# Nanobody design review: the DUF2489 domain-containing protein from Undibacterium

The nanobody covered a mostly helical surface of this Undibacterium protein, where a hydrophobic patch lay between acidic side chains and a pair of histidines. Every structure and binding change reported here was a computational prediction, not an experimental observation.

Target sequence: MNHEDYVQSVHGQIVKTAMAMQSGEMSYLLGARKLDALRHEASVKNDDEDFMVFVAIASDTDDFPLGTVREYWDKDALAKLQPEIDAAETWAREHSEHICAKLIRRFS

Starting nanobody: QVQLVESGGGLVQPGGRLRLSCAASGFLDTFILLQWYRQSPGTERELVAAITVARGRTDYGDSVKGRFTISRDNAKTTVYLEMNSLKPEDTATYYCSALNSYGSYWGRGTQVTVSS

Co-folded model of the target and the binder:
Amino acid sequence: MNHEDYVQSVHGQIVKTAMAMQSGEMSYLLGARKLDALRHEASVKNDDEDFMVFVAIASDTDDFPLGTVREYWDKDALAKLQPEIDAAETWAREHSEHICAKLIRRFS
Amino acid sequence: QVQLVESGGGLVQPGGRLRLSCAASGFLDTFILLQWYRQSPGTERELVAAITVARGRTDYGDSVKGRFTISRDNAKTTVYLEMNSLKPEDTATYYCSALNSYGSYWGRGTQVTVSS
């Protein structure tokens, strides 16, 4: 795969991720981590305003167990932490849902 | 209306220290990231330090790690940049920046000059 094809595939992944966040298929916390990682391969500036929102969310919540790593955590510890994770999810959605639509328009 | 006003810049000798302040007003509860950038003539603006609003996570540019510290007060209205062990290459205009889902907001900048 040449560089241009790879970058286009990354743009497709950005759109897919943003759509999954909007639909509820992917959490905003996991989505922020995914978009943070994808920006490095999207041919955009490191301080791109659209991505920086997700960089901030990912950095702020980087210690939360999300996705499959939760399987390795003590269940009582997860239950104690879950209300904070849920509050962070609501906060992340409120501060970034507008950008999901913007990313879809920009990279579609 | 968002306003960011930097202060604390000035002339200092190499090895010296300065504390920059950024007073923020306006839609403060919409911000998720507060940052310091700097720019010298003929260069692109570069990230110096960042702090997340909710839990206070920090990040720093490689050239300032260990020398500079970003912080904010408990009222979340002022952002600081403590600059220690200053070098001539730190000479720049320093800008406070705040980010939300609608974009970035910038102050006018404060000059820091490190010279003997």

Residues were numbered sequentially along each chain, without an antibody scheme. The binder's I32 and L33 (CDR1) and L99 (CDR3) covered the hydrophobic patch, formed by target M52, V53, A56 and W91. In CDR2, binder T52, R55 and R57 engaged the acidic stretch of target D60, D62 and D63. Each mutant was built on the incumbent, the best design so far, and compared with it.

## Mutant 1

For the T52K, R55E, L99V mutant, predicted affinity fell sharply. Binder T52 had hydrogen-bonded to target D60, R55 had formed a salt bridge with target D63, and L99 had rested on target M52 and V53. No reliable pose emerged. Placing a glutamate among aspartates plausibly caused repulsion, though all three mutations altered contacting residues.

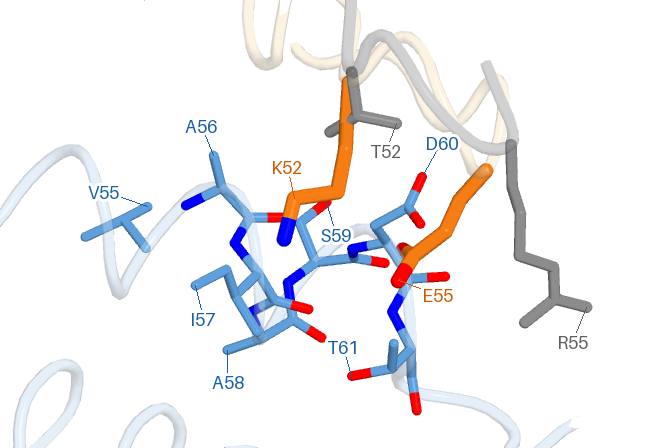
R55E and T52K overlaid on the earlier pose near target A56, S59 and D60, with old side chains gray, new ones orange and target residues blue. Throughout, dashed lines are the polar contacts of just the one model drawn; the text goes by what most predictions agree on, which may be fewer bonds.

## Mutant 2

Under T30S, L33F and R55L, modelled binding was much worse, and the docking became uncertain. Leucine could not reproduce binder R55's salt bridge to target D63, while phenylalanine may have crowded target A56, where binder L33 had sat. Binder T30 had only grazed target H95.

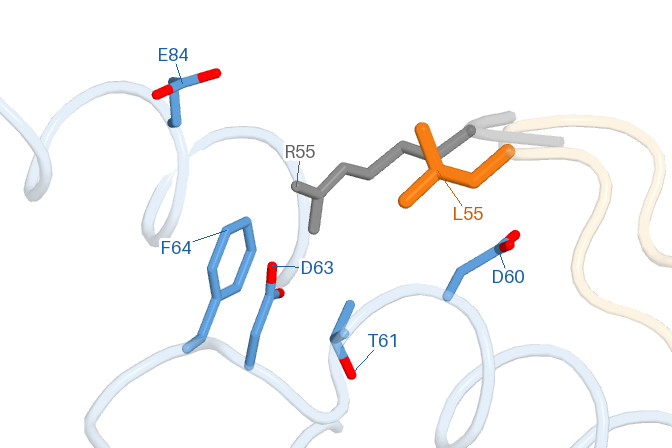
R55L beside target D60, D63 and F64.

## Mutant 3

With D29N, R55G and R57P, predicted binding deteriorated severely, leaving no dependable pose. Both CDR2 arginines were gone, so the loop could no longer pair charges with target D62 and D63. That probably mattered more than changing binder D29, at the fringe near target H95.

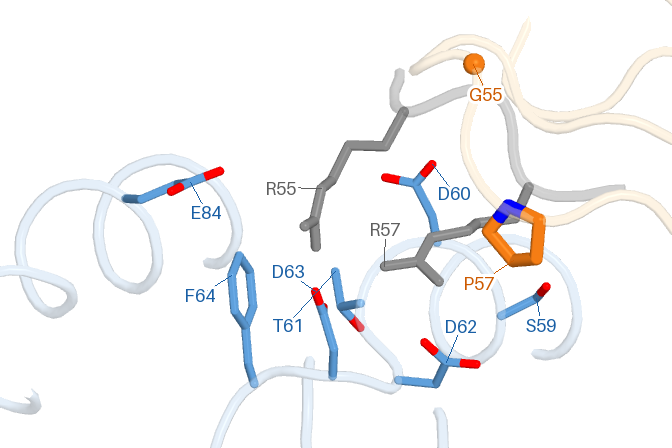
R57P and R55G overlaid on the earlier pose near target D60, D62 and D63.

## Mutant 4

Within the binder, T52N, R57F and S104N greatly decreased expected affinity. Phenylalanine removed the charge that binder R57 had offered target D62 and D63. The asparagines replaced small hydroxyl residues hydrogen-bonded to target D60 and E49. Without a trustworthy complex, these effects could not be separated.

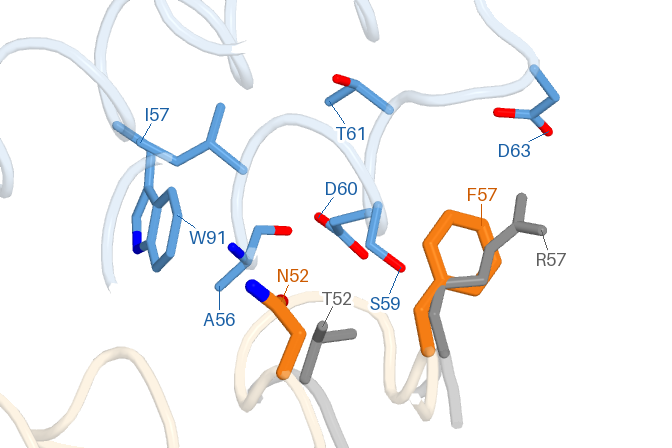
R57F and T52N near target S59, D60 and D63.

## Mutant 5

For R57Y, L99Y and S104F, computed affinity dropped steeply, and the binder found no convincing placement. Tyrosine could not replace binder R57's salt bridges. The two CDR3 rings may also have been too bulky where leucine and serine had met target M52, V53 and E49.

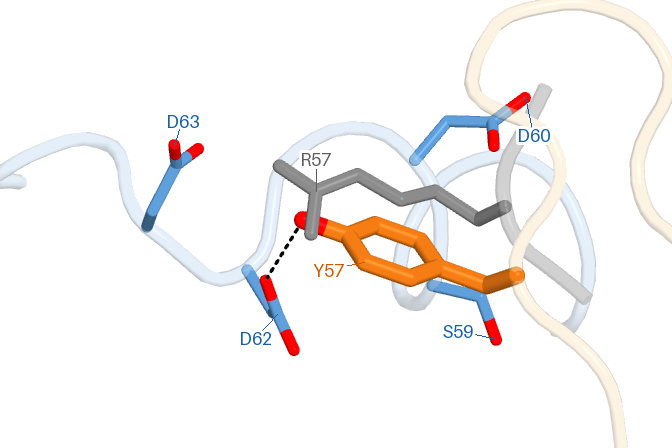
R57Y beside target S59, D60, D62 and D63.

## Mutant 6

Under I32D, L33N, R57S and Y102W, binding was predicted to be far worse, with no credible pose. Binder I32 had touched target V53, A56, W91 and H95, and burying an aspartate there would likely be costly. The mutant also made position 33 polar, neutralized 57 and enlarged 102, which had only brushed target H98.

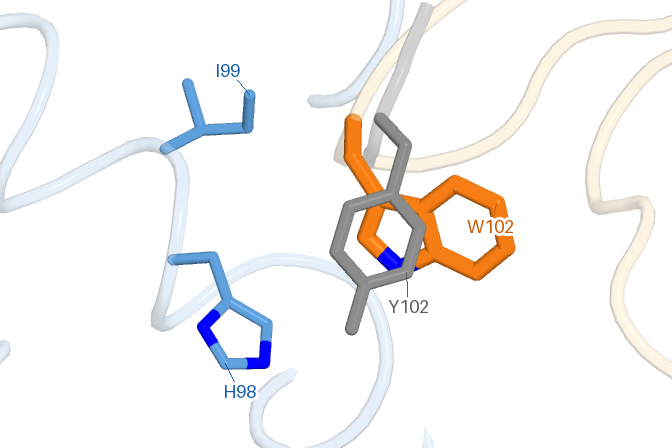
Y102W overlaid on the earlier pose beside target H98 and I99.

## Mutant 7

With R57K and S101T, predicted binding improved, and this mutant became the incumbent. Binder K57 preserved the salt bridges to target D62 and D63. Binder S101 had made only glancing contacts, whereas T101 lay against target H98 and hydrogen-bonded to it and to the backbone of target H95. This new CDR3 anchor was the likelier source of the gain, although neither mutation was tried alone.

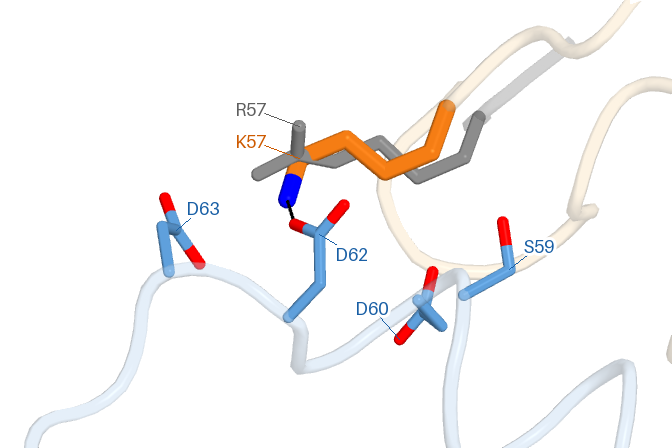
R57K beside target S59, D60, D62 and D63.

## Mutant 8

Together, I32T, L33I, K57S and G103E greatly reduced modelled affinity and left the pose unresolved. Threonine offered target V53 and W91 less nonpolar surface, L33I reshaped the contact with target A56, and serine removed binder K57's charge. Binder E103 may also have repelled nearby target E49.

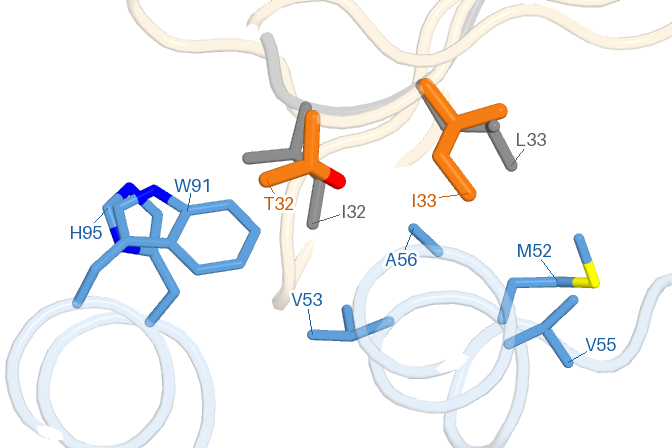
I32T and L33I overlaid on the earlier pose near target V53, A56 and W91.

## Mutant 9

For I32F with G103A, predicted affinity fell a long way. Binder F32 kept target V53, A56 and W91, trading H95 for M52, while A103 made no lasting contact. Binder L99 left target V53, and T101 gained some packing but lost its backbone hydrogen bond to target H98. CDR3 may have been displaced, but these modest shifts did not fully explain so large a drop.

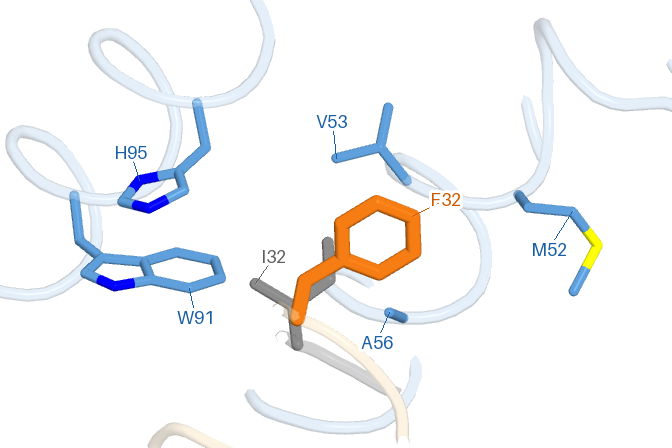
I32F among target M52, V53, A56, W91 and H95.

## Mutant 10

Under R55K, K57R, N100T and T101S, computed binding was worse. Both CDR2 residues kept their salt bridges, though binder position 55 lost contact with target F64. Binder T100 made no stable contact, and S101 gave up the hydrogen bonds to target H95 and H98. Binder I32 also slipped off target A56 and W91. These losses apparently outweighed new hydrogen bonds from binder D29 to target H95 and binder Y37 to target D47.

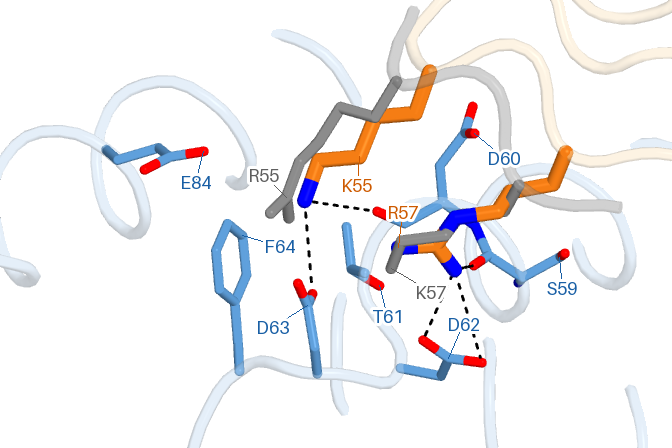
R55K and K57R near target D60, D62, D63 and E84.

## Mutant 11

With I32Y, L33V, T52N and L99W, predicted binding deteriorated badly, and no firm pose was found. Three binder residues on the hydrophobic patch changed size at once, and T52's hydroxyl, bonded to target D60, was replaced. Two large rings may have competed for room near target V53, but no single mutation could be blamed.

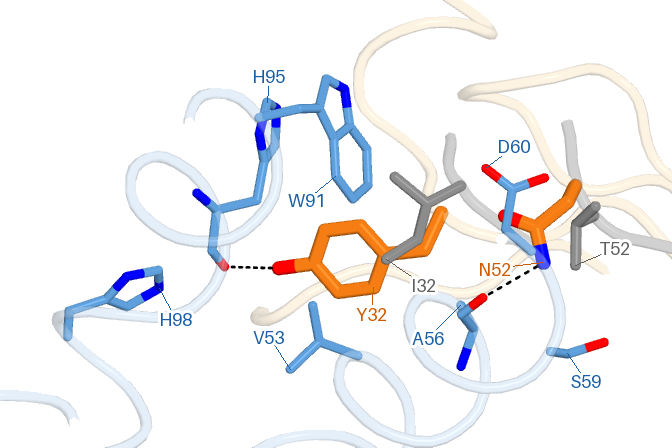
I32Y and T52N near target V53, A56, D60 and W91.

## Mutant 12

In the binder, L33Y and R55L sharply decreased expected affinity, leaving the docking in doubt. The incumbent's R55 had formed salt bridges with target D63 and E84, which leucine could not make. As in mutant 2, that loss came with a ring at binder position 33, so the two effects stayed entangled.

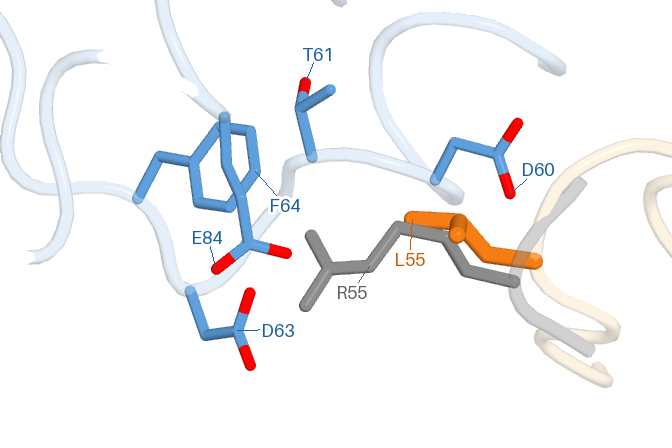
R55L beside target D60, D63, F64 and E84.

## Mutant 13

For L33I with T101P, modelled affinity plunged, and no reliable complex formed. Proline lacks a backbone NH and restricts loop shape, so it probably disrupted binder T101's hydrogen bonding at target H98. Isoleucine's branching at binder position 33 may also have fitted poorly against target A56.

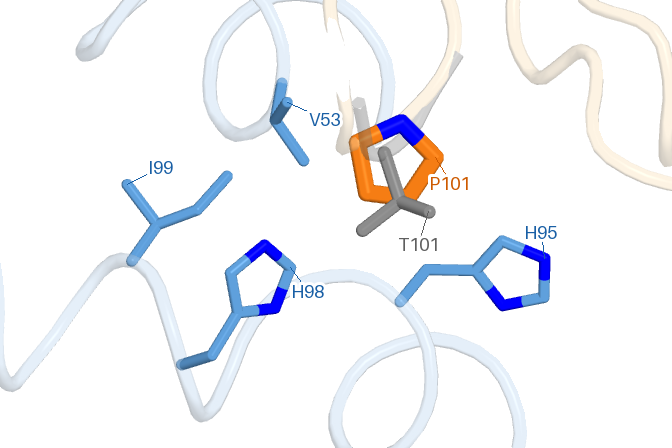
T101P beside target H95, H98 and I99.

## Mutant 14

Under I32Y, L34I, A54V and R55K, predicted binding was better, making this the new incumbent. Binder Y32 covered target M52, V53 and W91, and V54 settled against W91, which alanine had only skimmed. Binder K55 kept target D60 and E84 but lost D63 and F64, while position 34 stayed out of contact. Binder L33 moved from target A56 to M52, and framework Y37 hydrogen-bonded to target D47.

Fuller coverage of target W91 plausibly helped. I32Y and R55K had each appeared in a losing mutant, so their value seemed to depend on the accompanying mutations.

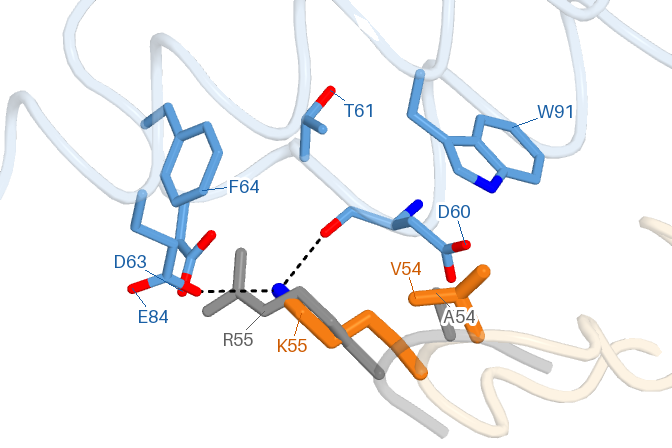
R55K and A54V near target D60, E84 and W91.

## Mutant 15

With F31Y, Y32R, L99R and S104L, computed binding weakened drastically, and the pose was uncertain. Two arginines replaced binder residues lying on the hydrophobic patch around target M52, likely a poor place for charge. Leucine also removed binder S104's hydroxyl, a partner for target E49. Binder F31 had made no consistent contact.

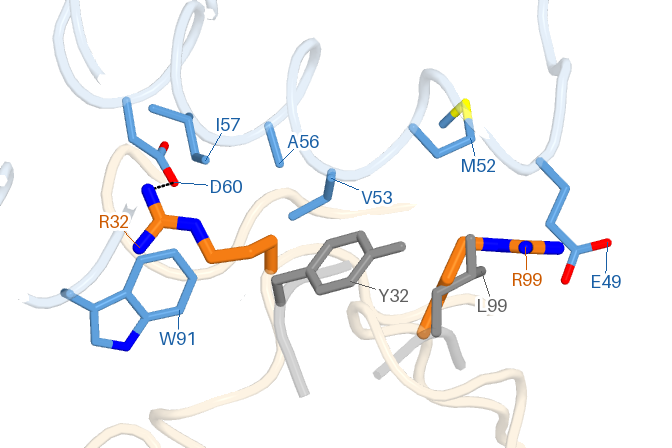
Y32R and L99R near target E49, M52, V53 and W91.

## Mutant 16

The combination of Y32H, L33F and G56S greatly decreased predicted affinity and gave no dependable placement. Histidine offered a smaller, more polar ring to target M52, V53 and W91, while phenylalanine added bulk next door. Binder G56, just within reach of target D60, may have supplied useful loop flexibility.

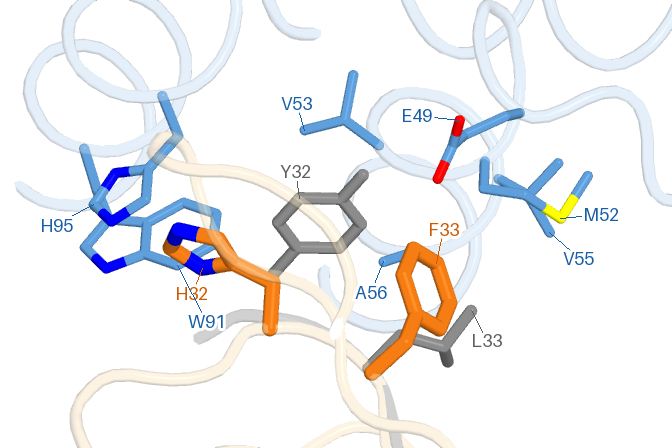
Y32H and L33F overlaid on the earlier pose near target M52, V53 and W91.

## Mutant 17

For D29G, F31W, Y32R and V54I, expected affinity fell steeply, with no convincing pose. Binder positions 29 and 31 had contributed little direct contact, but Y32 and V54 had both rested on target W91. Arginine on the hydrophobic patch was again a suspect, though not an isolated one.

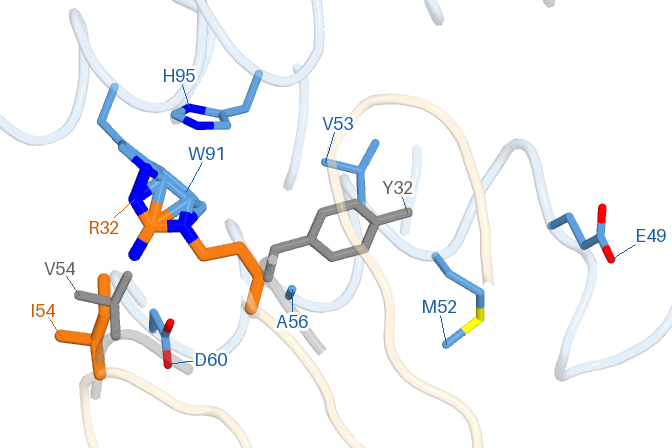
Y32R and V54I near target M52, V53 and W91.

## Mutant 18

Under Q35L, V53T and T101I, modelled binding was better, and the mutant replaced the incumbent. Binder I101 kept threonine's packing against target H95 and H98 and its backbone hydrogen bond to H98, so the hydroxyl appeared dispensable in this background. Binder L35 and T53 made no persistent contact, while L99 gained one with target E49. A larger nonpolar side chain may have suited the histidine rings, but the contacts changed too little to explain the gain.

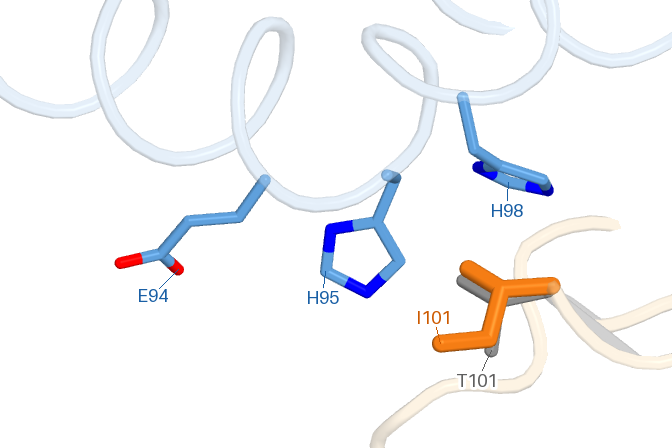
T101I beside target E94, H95 and H98.

## Mutant 19

With Y32R and S104D, predicted binding deteriorated severely, and the binder could not be placed reliably. Arginine again replaced the ring covering target M52, V53 and W91. Aspartate turned binder S104's hydrogen bond with target E49 into a likely repulsion. Either could have been responsible.

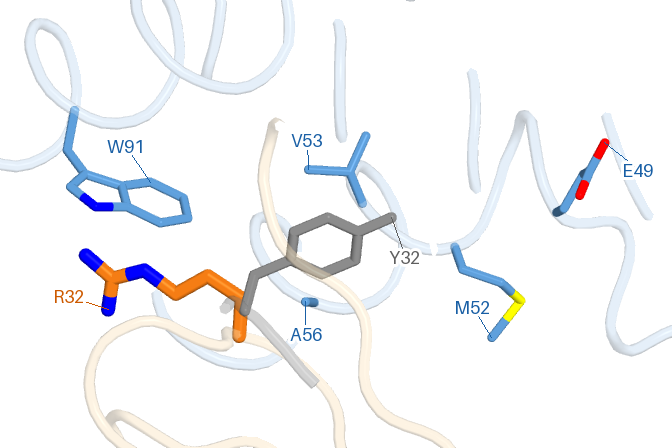
Y32R near target M52, V53 and W91.

## What the predictions favored

Mutant 18 was the best design overall, with a confidently modelled interface and far better predicted binding than the start. It carried I32Y, L34I, Q35L, V53T, A54V, R55K, R57K and S101I.

Final nanobody: QVQLVESGGGLVQPGGRLRLSCAASGFLDTFYLILWYRQSPGTERELVAAITTVKGKTDYGDSVKGRFTISRDNAKTTVYLEMNSLKPEDTATYYCSALNIYGSYWGRGTQVTVSS

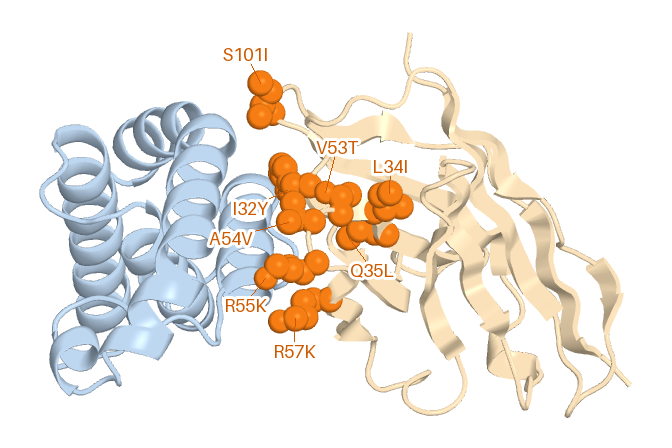
The final complex, with the target pale blue, the binder pale orange and side chains that differ from the start as orange spheres.

The predictions favored covering target M52, V53 and W91 with largely nonpolar side chains, supplied by binder Y32, L33, V54 and L99. Along the target's acidic edge, they favored positive charge at binder 55 and 57, finally lysines paired with target E84 and D62. Small hydroxyl residues at binder 52 and 104 hydrogen-bonded to target D60 and E49, and framework Y37 reached target D47. At binder 101, the better designs had a β-branched residue, threonine and then isoleucine, with a backbone hydrogen bond to target H98.

The models disfavored mutants that removed either CDR2 charge, put charge at binder 32, proline at 101 or acid near target E49, or replaced binder L33, T52, L99 or S104. Because mutations always came in groups, these were patterns to avoid rather than proven effects of single residues.